Reading an antibody interface with ribonuclease VapC

The target is ribonuclease VapC: MILVDTSVWIDHLRIEDRTLAGLLNSGVVICHPFIIGEIALGSLRNRRRVIDALQGLASLPSVDDATVLSFIEQLGLGGRGIGYVDAHLMTAAAKTAGTTIWTRDRRLRNVAHELSLATPDNLLT

The starting antibody Fv is: VH: QVQLVQSGAEVKKPGASVKVSCETSGYTFTDHAISWVRQAPGHGLEWMGWILPEFGKANYAQKLQGRVTMTTDTSTSTAYMELRSLRSDDTAVYYCARISVETLTMDYWGQGTLVTVSS VL: DIQMTQSPSSVSASVGDRVTITCRASQGISNKLAWFQHKPGKAPKLLIYAASSLQSGVPSRFSGSGSGTDFTLTISSLQPEDFATYYCQQYYTERYTFGQGTRLEIK

Structure prediction before any mutation:
């Protein structure tokens, strides 16, 4: 499954992303409540429709804050330029076998790559 | 105090697999990653990978990807490293080491396990 | 992966000598560098972390310096127990790498 982060979703909502559309049609996209929350804070046309559609996707289970803080500590992720939402997404993906992250945020992509959590480029044609 | 005790020496033939255990004590097993490092005779230290016991997430050295699997058993506070399709150049001493959350590198080490691969 | 290159490959020295070993990273690694001592038949031992921080229980004759790409381990007055192989290791990325080692021998 591919966890598509906020950066990719925002781009897609502005101008359709053919790769994301294809992945959605293949049923391999998984969402997260915090991604929905971040999108909801943006300026959306048809806000309710967009949020309802995102809530209709499969979702990763939430991970509690103590577990996320443990993940940050054990990997020394402080000072890497990643946000707390990013840490939640990485922790959830790390606990869920077969889940990778697709992001256009350079700092998140670099850390995800180092952790073998980045979606392989050959899946993102 | 903190202790890592590894399984005993092994002799294997080419093409076999080996699974080395690393039993930990003196700390909370799920709070620290376990790293695996090996040294072939006449060679330097080679990092093989690490595993996060709390998360079940492992990360492997590129040249070992596909041949190595690292697992844990939290009920026994034990880490395992399995190396498959053994070759003669896999003859080495294999070490487990705890990654410190304070230094972010390997602070406590197991005693080492000699694995000999010979025909 | 980040390549770590140590220099020299070996050094012969006498007790009481000052010994310097260098390590170069193929890219900037900030201060995320450790030094290990390894003696035959024993597990490696952490000496220095964060380029210059002395691990607990390590004698003060050991010191580390450097940042970015160039790092140095110094033994200010060599003791008989210091004859070993020394490795640098980067932990800047989550995919660790070691230098090839520097063997310190009795002259």
């Amino acid at each position: 499954m591919i966890l598509v982060d906020t950066s990719v979703w925002i781009d897609h909502l502005r101008i359709e992303d053919r790769t994301l559309a294809g992945l959605l049609n293949s049923g391999v996209v998984i969402c997260h409540p915090f991604i929905i929350g971040e999108i909801a804070l943006g300026s959306l046309r048809n806000r309710r429709r967009v949020i309802d559609a995102l809530q209709g996707l499969a979702s990763l289970p939430s991970v509690d804050d103590a577990t996320v803080l443990s993940f940050i500590e054990q990997l020394g992720l402080g000072g890497r330029g990643i946000g707390y939402v990013d840490a939640h997404l990485m922790t959830a993906a790390a606990k869920t076998a077969g889940t990778t992250i697709w992001t256009r945020d350079r700092r998140l992509r670099n850390v995800a790559h180092e952790l073998s959590l980045a979606t392989p480029d050959n899946l993102l044609t | 105090q903190v202790q890592l005790v590894q399984s005993g020496a092994e002799v294997k033939k080419p093409g076999a697999s080996v699974k080395v255990s690393c039993e930990t004590s003196g700390y909370t097993f799920t709070d620290h990653a376990i790293s695996w490092v090996r040294q072939a005779p006449g060679h330097g230290l080679e990092w093989m990978g690490w595993i996060l016991p709390e998360f079940g997430k492992a990360n492997y050295a590129q040249k070992l990807q596909g041949r190595v699997t690292m697992t844990t058993d939290t009920s026994t506070s034990t880490a395992y490293m399995e190396l498959r399709s053994l070759r003669s150049d896999d003859t080495a001493v294999y070490y487990c080491a705890r990654i410190s959350v304070e230094t972010l590198t390997m602070d406590y080490w197991g005693q080492g396990t000699l694995v000999t691969v010979s025909s | 992966d980040i390549q770590m290159t140590q220099s020299p490959s070996s050094v012969s020295a006498s007790v009481g000598d000052r010994v310097t070993i260098t390590c170069r990273a193929s890219q900037g690694i900030s201060n995320k560098l450790a030094w290990f001592q390894h003696k035959p038949g024993k597990a490696p031992k952490l000496l220095i972390y964060a380029a210059s921080s002395l691990q607990s229980g390590v004698p003060s004759r050991f010191s580390g310096s450097g940042s970015g790409t160039d790092f140095t381990l110094t033994i200010s007055s060599l003791q008989p127990e210091d004859f070993a192989t020394y490795y640098c290791q980067q932990y800047y990325t989550e995919r660790y790498t070691f230098g090839q080692g520097t063997r310190l021998e009795i002259k």

The site is largely helical, taking in Thr67, Ser70, Phe71, Glu73, Gln74, Leu75, Thr91, Ala94, Lys95 and His113 to Leu115. Loops contribute Gly76, Leu77, Arg80, Ser116 and Leu117. Antibody residues are marked HC (heavy chain) or LC (light chain) and numbered sequentially along each chain; unmarked residues belong to VapC.

All structures and binding effects here are predicted by computation, not measured at the bench. Each variant is compared with its parent, the best design up to that point.

Problem: What follows from HC D31N in CDR-H1 together with HC K57R in CDR-H2?

Solution: Predicted binding is sharply reduced. In the parent, HC Asp31 only grazes Gln74, while HC Lys57 lies against Ala94 and Leu117 and hydrogen-bonds to the backbone of Leu115 and Ser116. Arginine's broad tip may fit poorly there, but the variant has no reliable bound structure, and the changes cannot be separated.

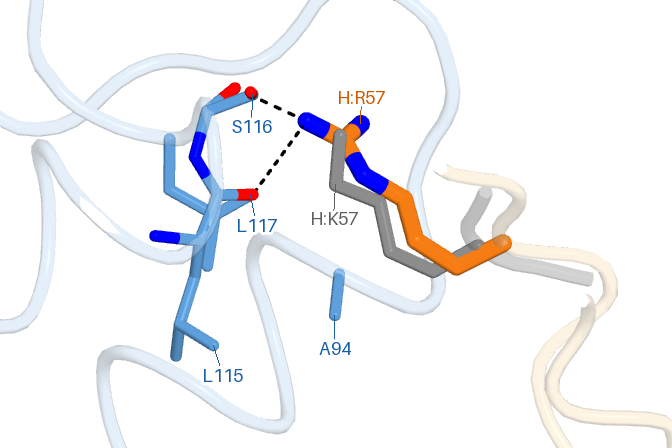
HC K57R near Ala94, Leu115, Ser116 and Leu117, with the old side chain gray, the new one orange and the target's residues blue. These views use one predicted model apiece and draw its polar contacts as dashes; the discussion ignores those that don't recur across predictions.

Problem: How does CDR-H2 respond to HC L52Y with HC E54H?

Solution: The modelled interaction gets much weaker, and its geometry becomes uncertain. HC Leu52 normally rests on Gln74 and Leu75, and HC Glu54 hydrogen-bonds to Ser70 and Gln74. Two new rings could crowd this helix or disrupt those bonds.

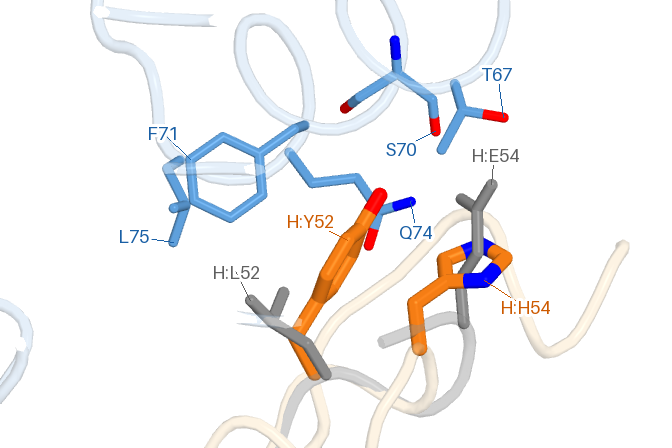
HC L52Y and E54H near Ser70, Phe71, Gln74 and Leu75, overlaid on the parent's pose.

Problem: Does LC R95K, in CDR-L3, make a difference?

Solution: Predicted binding is essentially unchanged. Lysine keeps both arginine's positive charge and its hydrogen bond to Ser116, so either seems adequate. The parent stays.

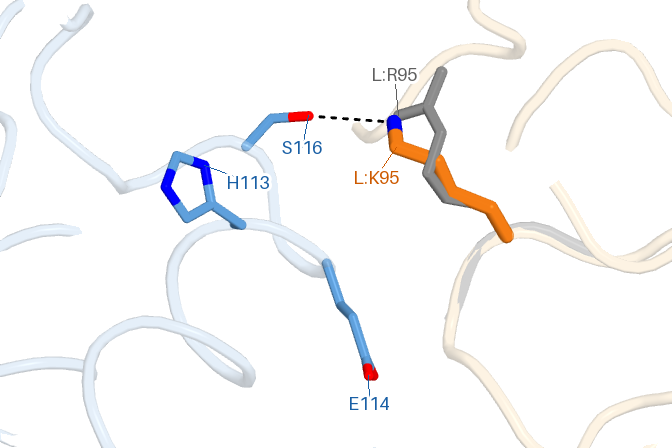
LC R95K beside His113, Glu114 and Ser116.

Problem: What about HC F55H in CDR-H2, combined with LC R95T?

Solution: This variant is expected to be a far weaker binder, with no dependable placement on VapC. HC Phe55 nestles among Thr67, Ser70, Phe71, Thr91 and Lys95, where a smaller, more polar ring may pack less well. Threonine might also fall short of Ser116, so the cause is unresolved.

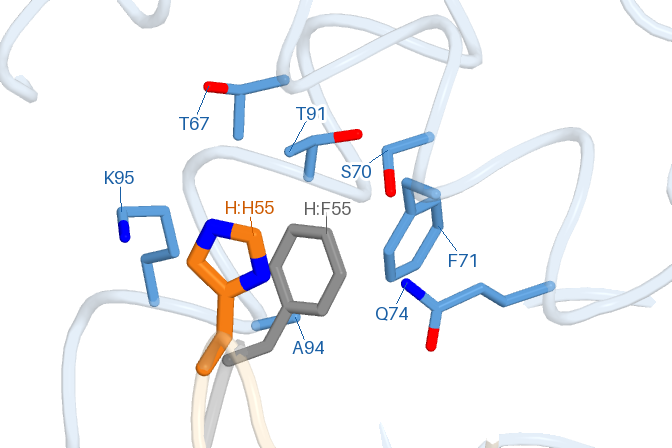
HC F55H near Thr67, Phe71, Thr91 and Lys95, overlaid on the parent's pose.

Problem: What happens when LC E94Q removes a charge from CDR-L3?

Solution: The modelled interaction gets stronger. LC Glu94 forms a salt bridge with Arg80 but also sits near the like-charged Glu114. Glutamine gives up the salt bridge, keeps the packing on Leu75, Glu114 and Leu115, and hydrogen-bonds to the backbone of Leu75, while its own backbone bonds to Glu114. Relief of repulsion and the new bonds plausibly outweigh the lost ion pair. This variant becomes the parent.

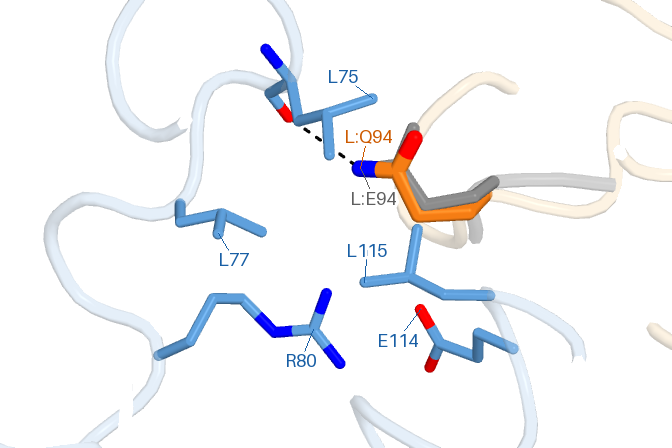
LC E94Q among Leu75, Leu77, Arg80, Glu114 and Leu115.

Problem: What does trimming CDR-H3 with HC L104A do?

Solution: The change is expected to reduce affinity. Leucine covers Gly76, whereas alanine makes no lasting contact. Elsewhere, HC Val101 loses Gln74, and LC Gln94 loses its packing and backbone bond with Glu114. New hydrogen bonds to Arg80, from LC Gln94 and the backbone of LC Tyr92, apparently do not compensate, so the leucine stays.

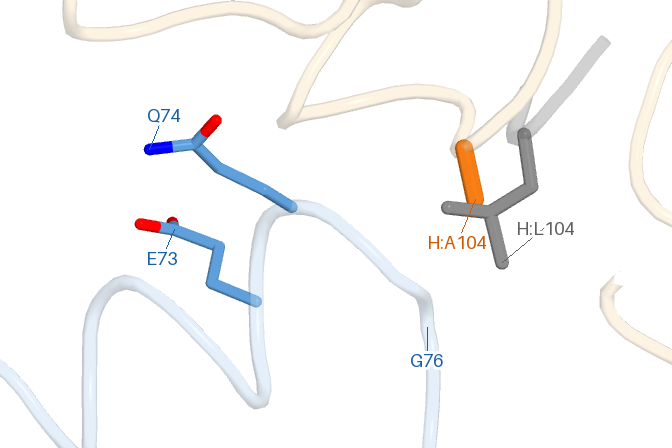
HC L104A beside Glu73, Gln74 and Gly76.

Problem: How does HC L52Y behave on its own?

Solution: Predicted binding falls steeply, and no convincing complex emerges. In this parent, HC Leu52 fits against Phe71, Gln74 and Leu75. Tyrosine alone is enough to cause the loss, probably because its long, rigid ring cannot occupy the same space.

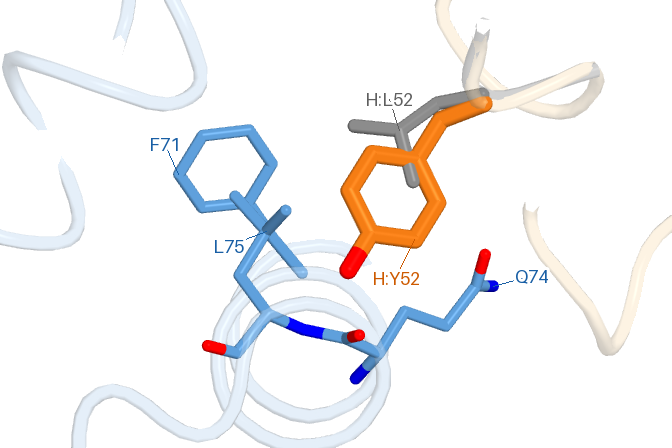
HC L52Y near Phe71, Gln74 and Leu75, overlaid on the parent's pose.

Problem: What comes of pairing HC F55W with HC L104I?

Solution: A much weaker binder is expected. Tryptophan may be too large for the hollow around Phe71 and Thr91, and isoleucine, branching nearer the backbone, may cover Gly76 differently. Without a trustworthy bound structure, neither idea is confirmed.

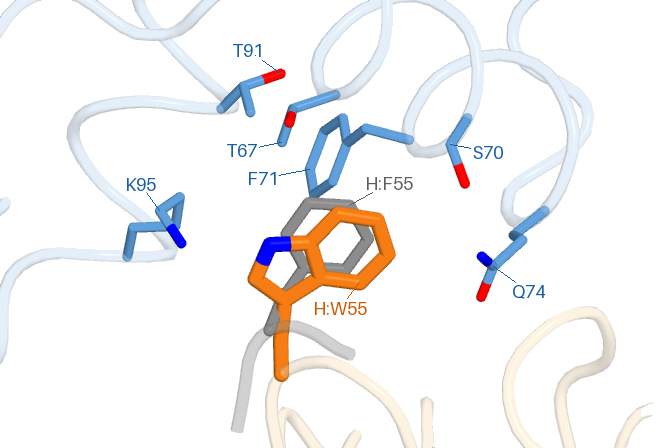
HC F55W near Thr67, Ser70, Phe71, Gln74, Thr91 and Lys95.

Problem: How does HC L52F fare alongside HC E54T?

Solution: The pair is expected to reduce affinity greatly, leaving the binding mode unclear. Phenylalanine brings another ring to the spot beside Leu75, and threonine may be too short to reproduce HC Glu54's bonds to Ser70 and Gln74. Either could be responsible.

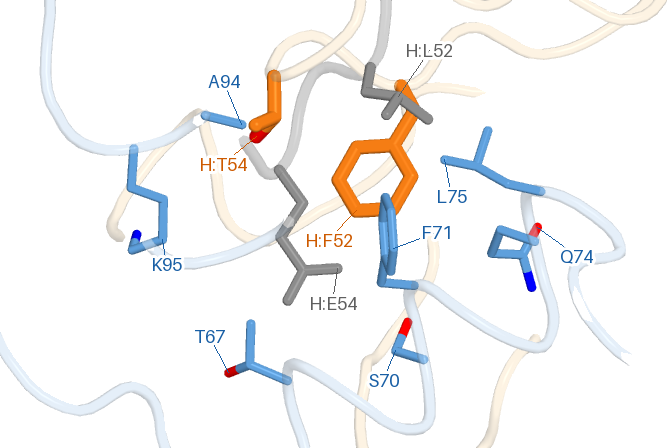
HC L52F and E54T near Ser70, Phe71, Gln74 and Leu75.

Problem: What does LC R95K do now that its neighbor is LC Gln94?

Solution: The modelled interaction stays about as strong. Here arginine only brushes Glu114 and Ser116, while lysine makes a hydrogen bond to Ser116. That bond brings no clear gain, and the parent is retained.

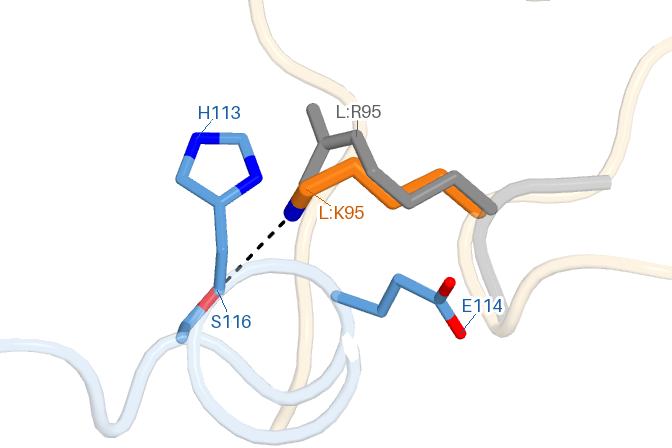
LC R95K near His113, Glu114 and Ser116.

Problem: What if two tyrosines enter, through HC F55Y and LC R95Y?

Solution: Predicted binding is greatly reduced, with no settled pose. The added hydroxyl may lack room or a partner where HC Phe55 meets Phe71 and Thr91. However, LC Arg95 also trades a flexible, charged side chain for a ring near Glu114, which could contribute.

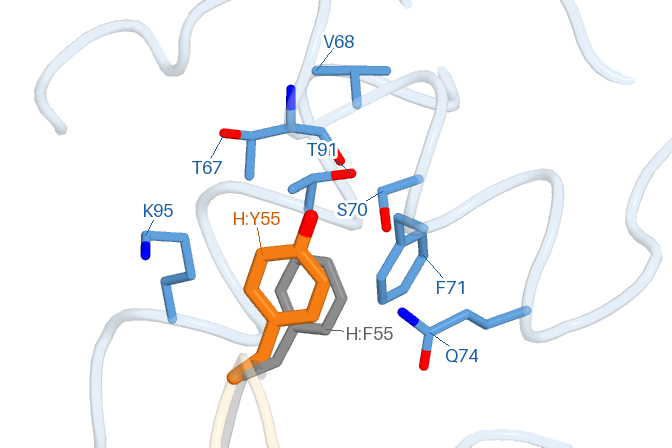
HC F55Y near Thr67, Val68, Phe71 and Thr91, overlaid on the parent's pose.

Problem: What is the effect of HC F55L plus HC L104R?

Solution: The modelled interaction weakens drastically, and the antibody cannot be placed with confidence. Leucine is hydrophobic but lacks the flat face that HC Phe55 presents to the pocket around Phe71. Arginine puts a charge where HC Leu104 covers Gly76. Both are plausible liabilities.

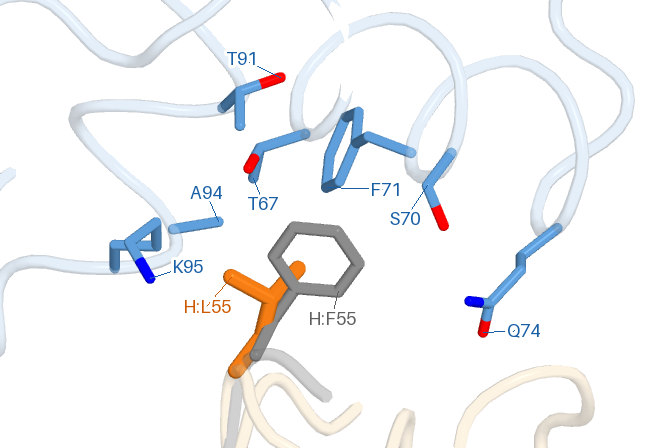
HC F55L near Thr67, Phe71, Thr91 and Lys95, overlaid on the parent's pose.

Problem: What does an acidic side chain, HC L52E, bring to CDR-H2?

Solution: Expected affinity drops heavily, and the predicted complex is unreliable. A carboxylate against Phe71 and Leu75 would shed water with no positive partner there. Together with the aromatic variants, this suggests that the position needs both modest size and nonpolar character.

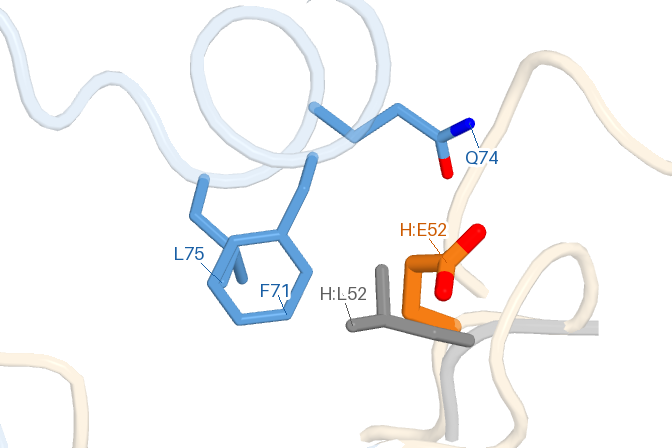
HC L52E near Phe71, Gln74 and Leu75, overlaid on the parent's pose.

Problem: How do HC K57P and LC T93K, in CDR-L3, act together?

Solution: The variant is expected to bind far more weakly, without a well-defined orientation. Proline cannot donate HC Lys57's hydrogen bonds to the target backbone and may distort the loop. LC Thr93 leans on Glu114, so lysine might seem attractive there, but this pairing hides its individual effect.

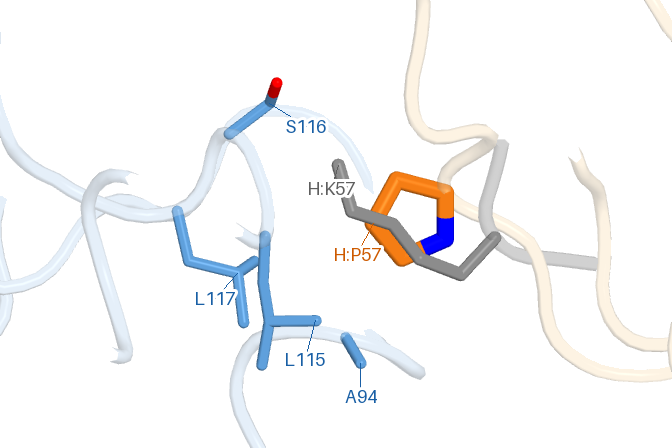
HC K57P near Ala94, Leu115, Ser116 and Leu117, overlaid on the parent's pose.

Problem: What results from HC D31S with HC W50F in CDR-H2?

Solution: Together they are expected to enhance affinity. HC Ser31, like the aspartate, scarcely reaches Gln74. HC Phe50 keeps tryptophan's contact with Leu75 but loses Leu115, and LC Arg95 gains a hydrogen bond to the backbone of Glu114. The smaller ring may let the chains settle differently, though the contacts do not clearly explain the gain or assign it to either change. Both pass into the new parent.

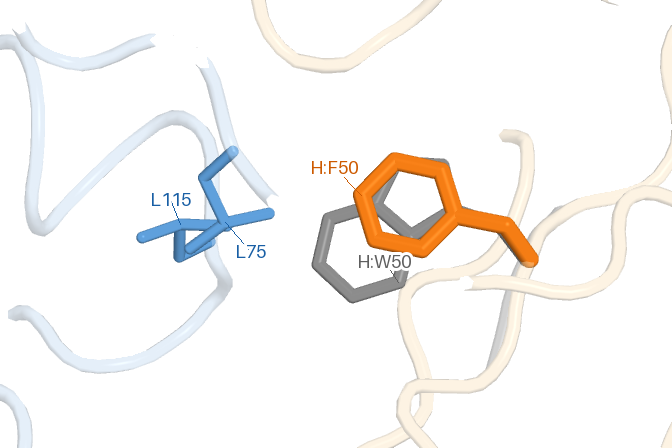
HC W50F beside Leu75 and Leu115.

Problem: What happens when HC K57H accompanies LC R95K?

Solution: Predicted binding is improved, and both changes are kept. HC His57 preserves lysine's packing on Ala94 and Leu117 and its bond to the backbone of Leu115. LC Lys95 still bonds to Ser116 and now packs on Glu114 instead of bonding to its backbone, while HC Leu52 loses touch with Gln74. These shifts offer no obvious explanation. LC R95K made little difference in earlier parents, which hints at the histidine, but HC K57H is never tested alone.

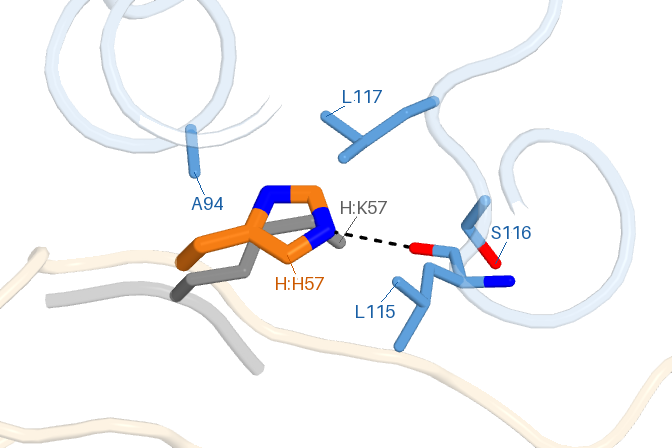
HC K57H near Ala94, Leu115, Ser116 and Leu117.

This variant is the best overall, carrying HC D31S, W50F and K57H with LC E94Q and R95K. It has a confidently modelled interface and is expected to be a much stronger binder than the starting antibody.

Its sequence is: VH: QVQLVQSGAEVKKPGASVKVSCETSGYTFTSHAISWVRQAPGHGLEWMGFILPEFGHANYAQKLQGRVTMTTDTSTSTAYMELRSLRSDDTAVYYCARISVETLTMDYWGQGTLVTVSS VL: DIQMTQSPSSVSASVGDRVTITCRASQGISNKLAWFQHKPGKAPKLLIYAASSLQSGVPSRFSGSGSGTDFTLTISSLQPEDFATYYCQQYYTQKYTFGQGTRLEIK

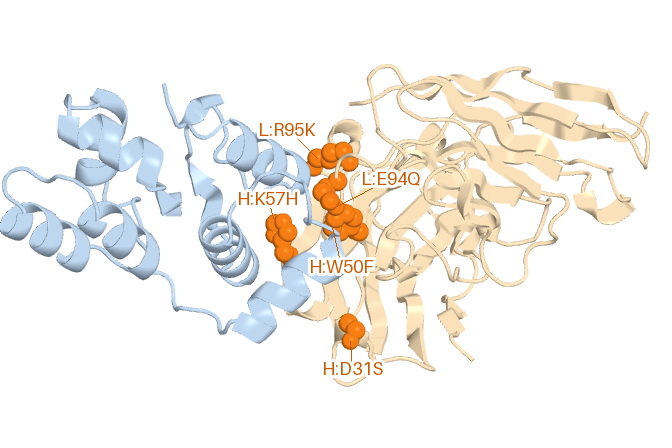
The final complex, with VapC pale blue, the antibody pale orange and side chains that differ from the start as orange spheres.

What, then, does VapC want from a binder? The predictions favor a closely fitted CDR-H2: HC Leu52 and Phe50 against Leu75, HC Phe55 in the pocket around Phe71 and Thr91, and HC Glu54 bonding to Ser70 and Gln74. HC His57 combines packing with a bond to the target backbone, and HC Asn59 bonds to Ser116 and the backbone of Glu114. In CDR-H3, HC Leu104 supplies the reach to cover Gly76. In CDR-L3, they favor neutral, hydrogen-bonding LC Gln94 near Glu114, followed by a long basic residue, LC Lys95 or Arg95, near Ser116.

They argue against tyrosine or glutamate in place of HC Leu52, alanine in place of HC Leu104, and an acid at LC position 94, even one that makes a salt bridge. Replacing HC Glu54 or Phe55, or putting arginine or proline at HC position 57, also looks risky, although that evidence comes entirely from paired changes.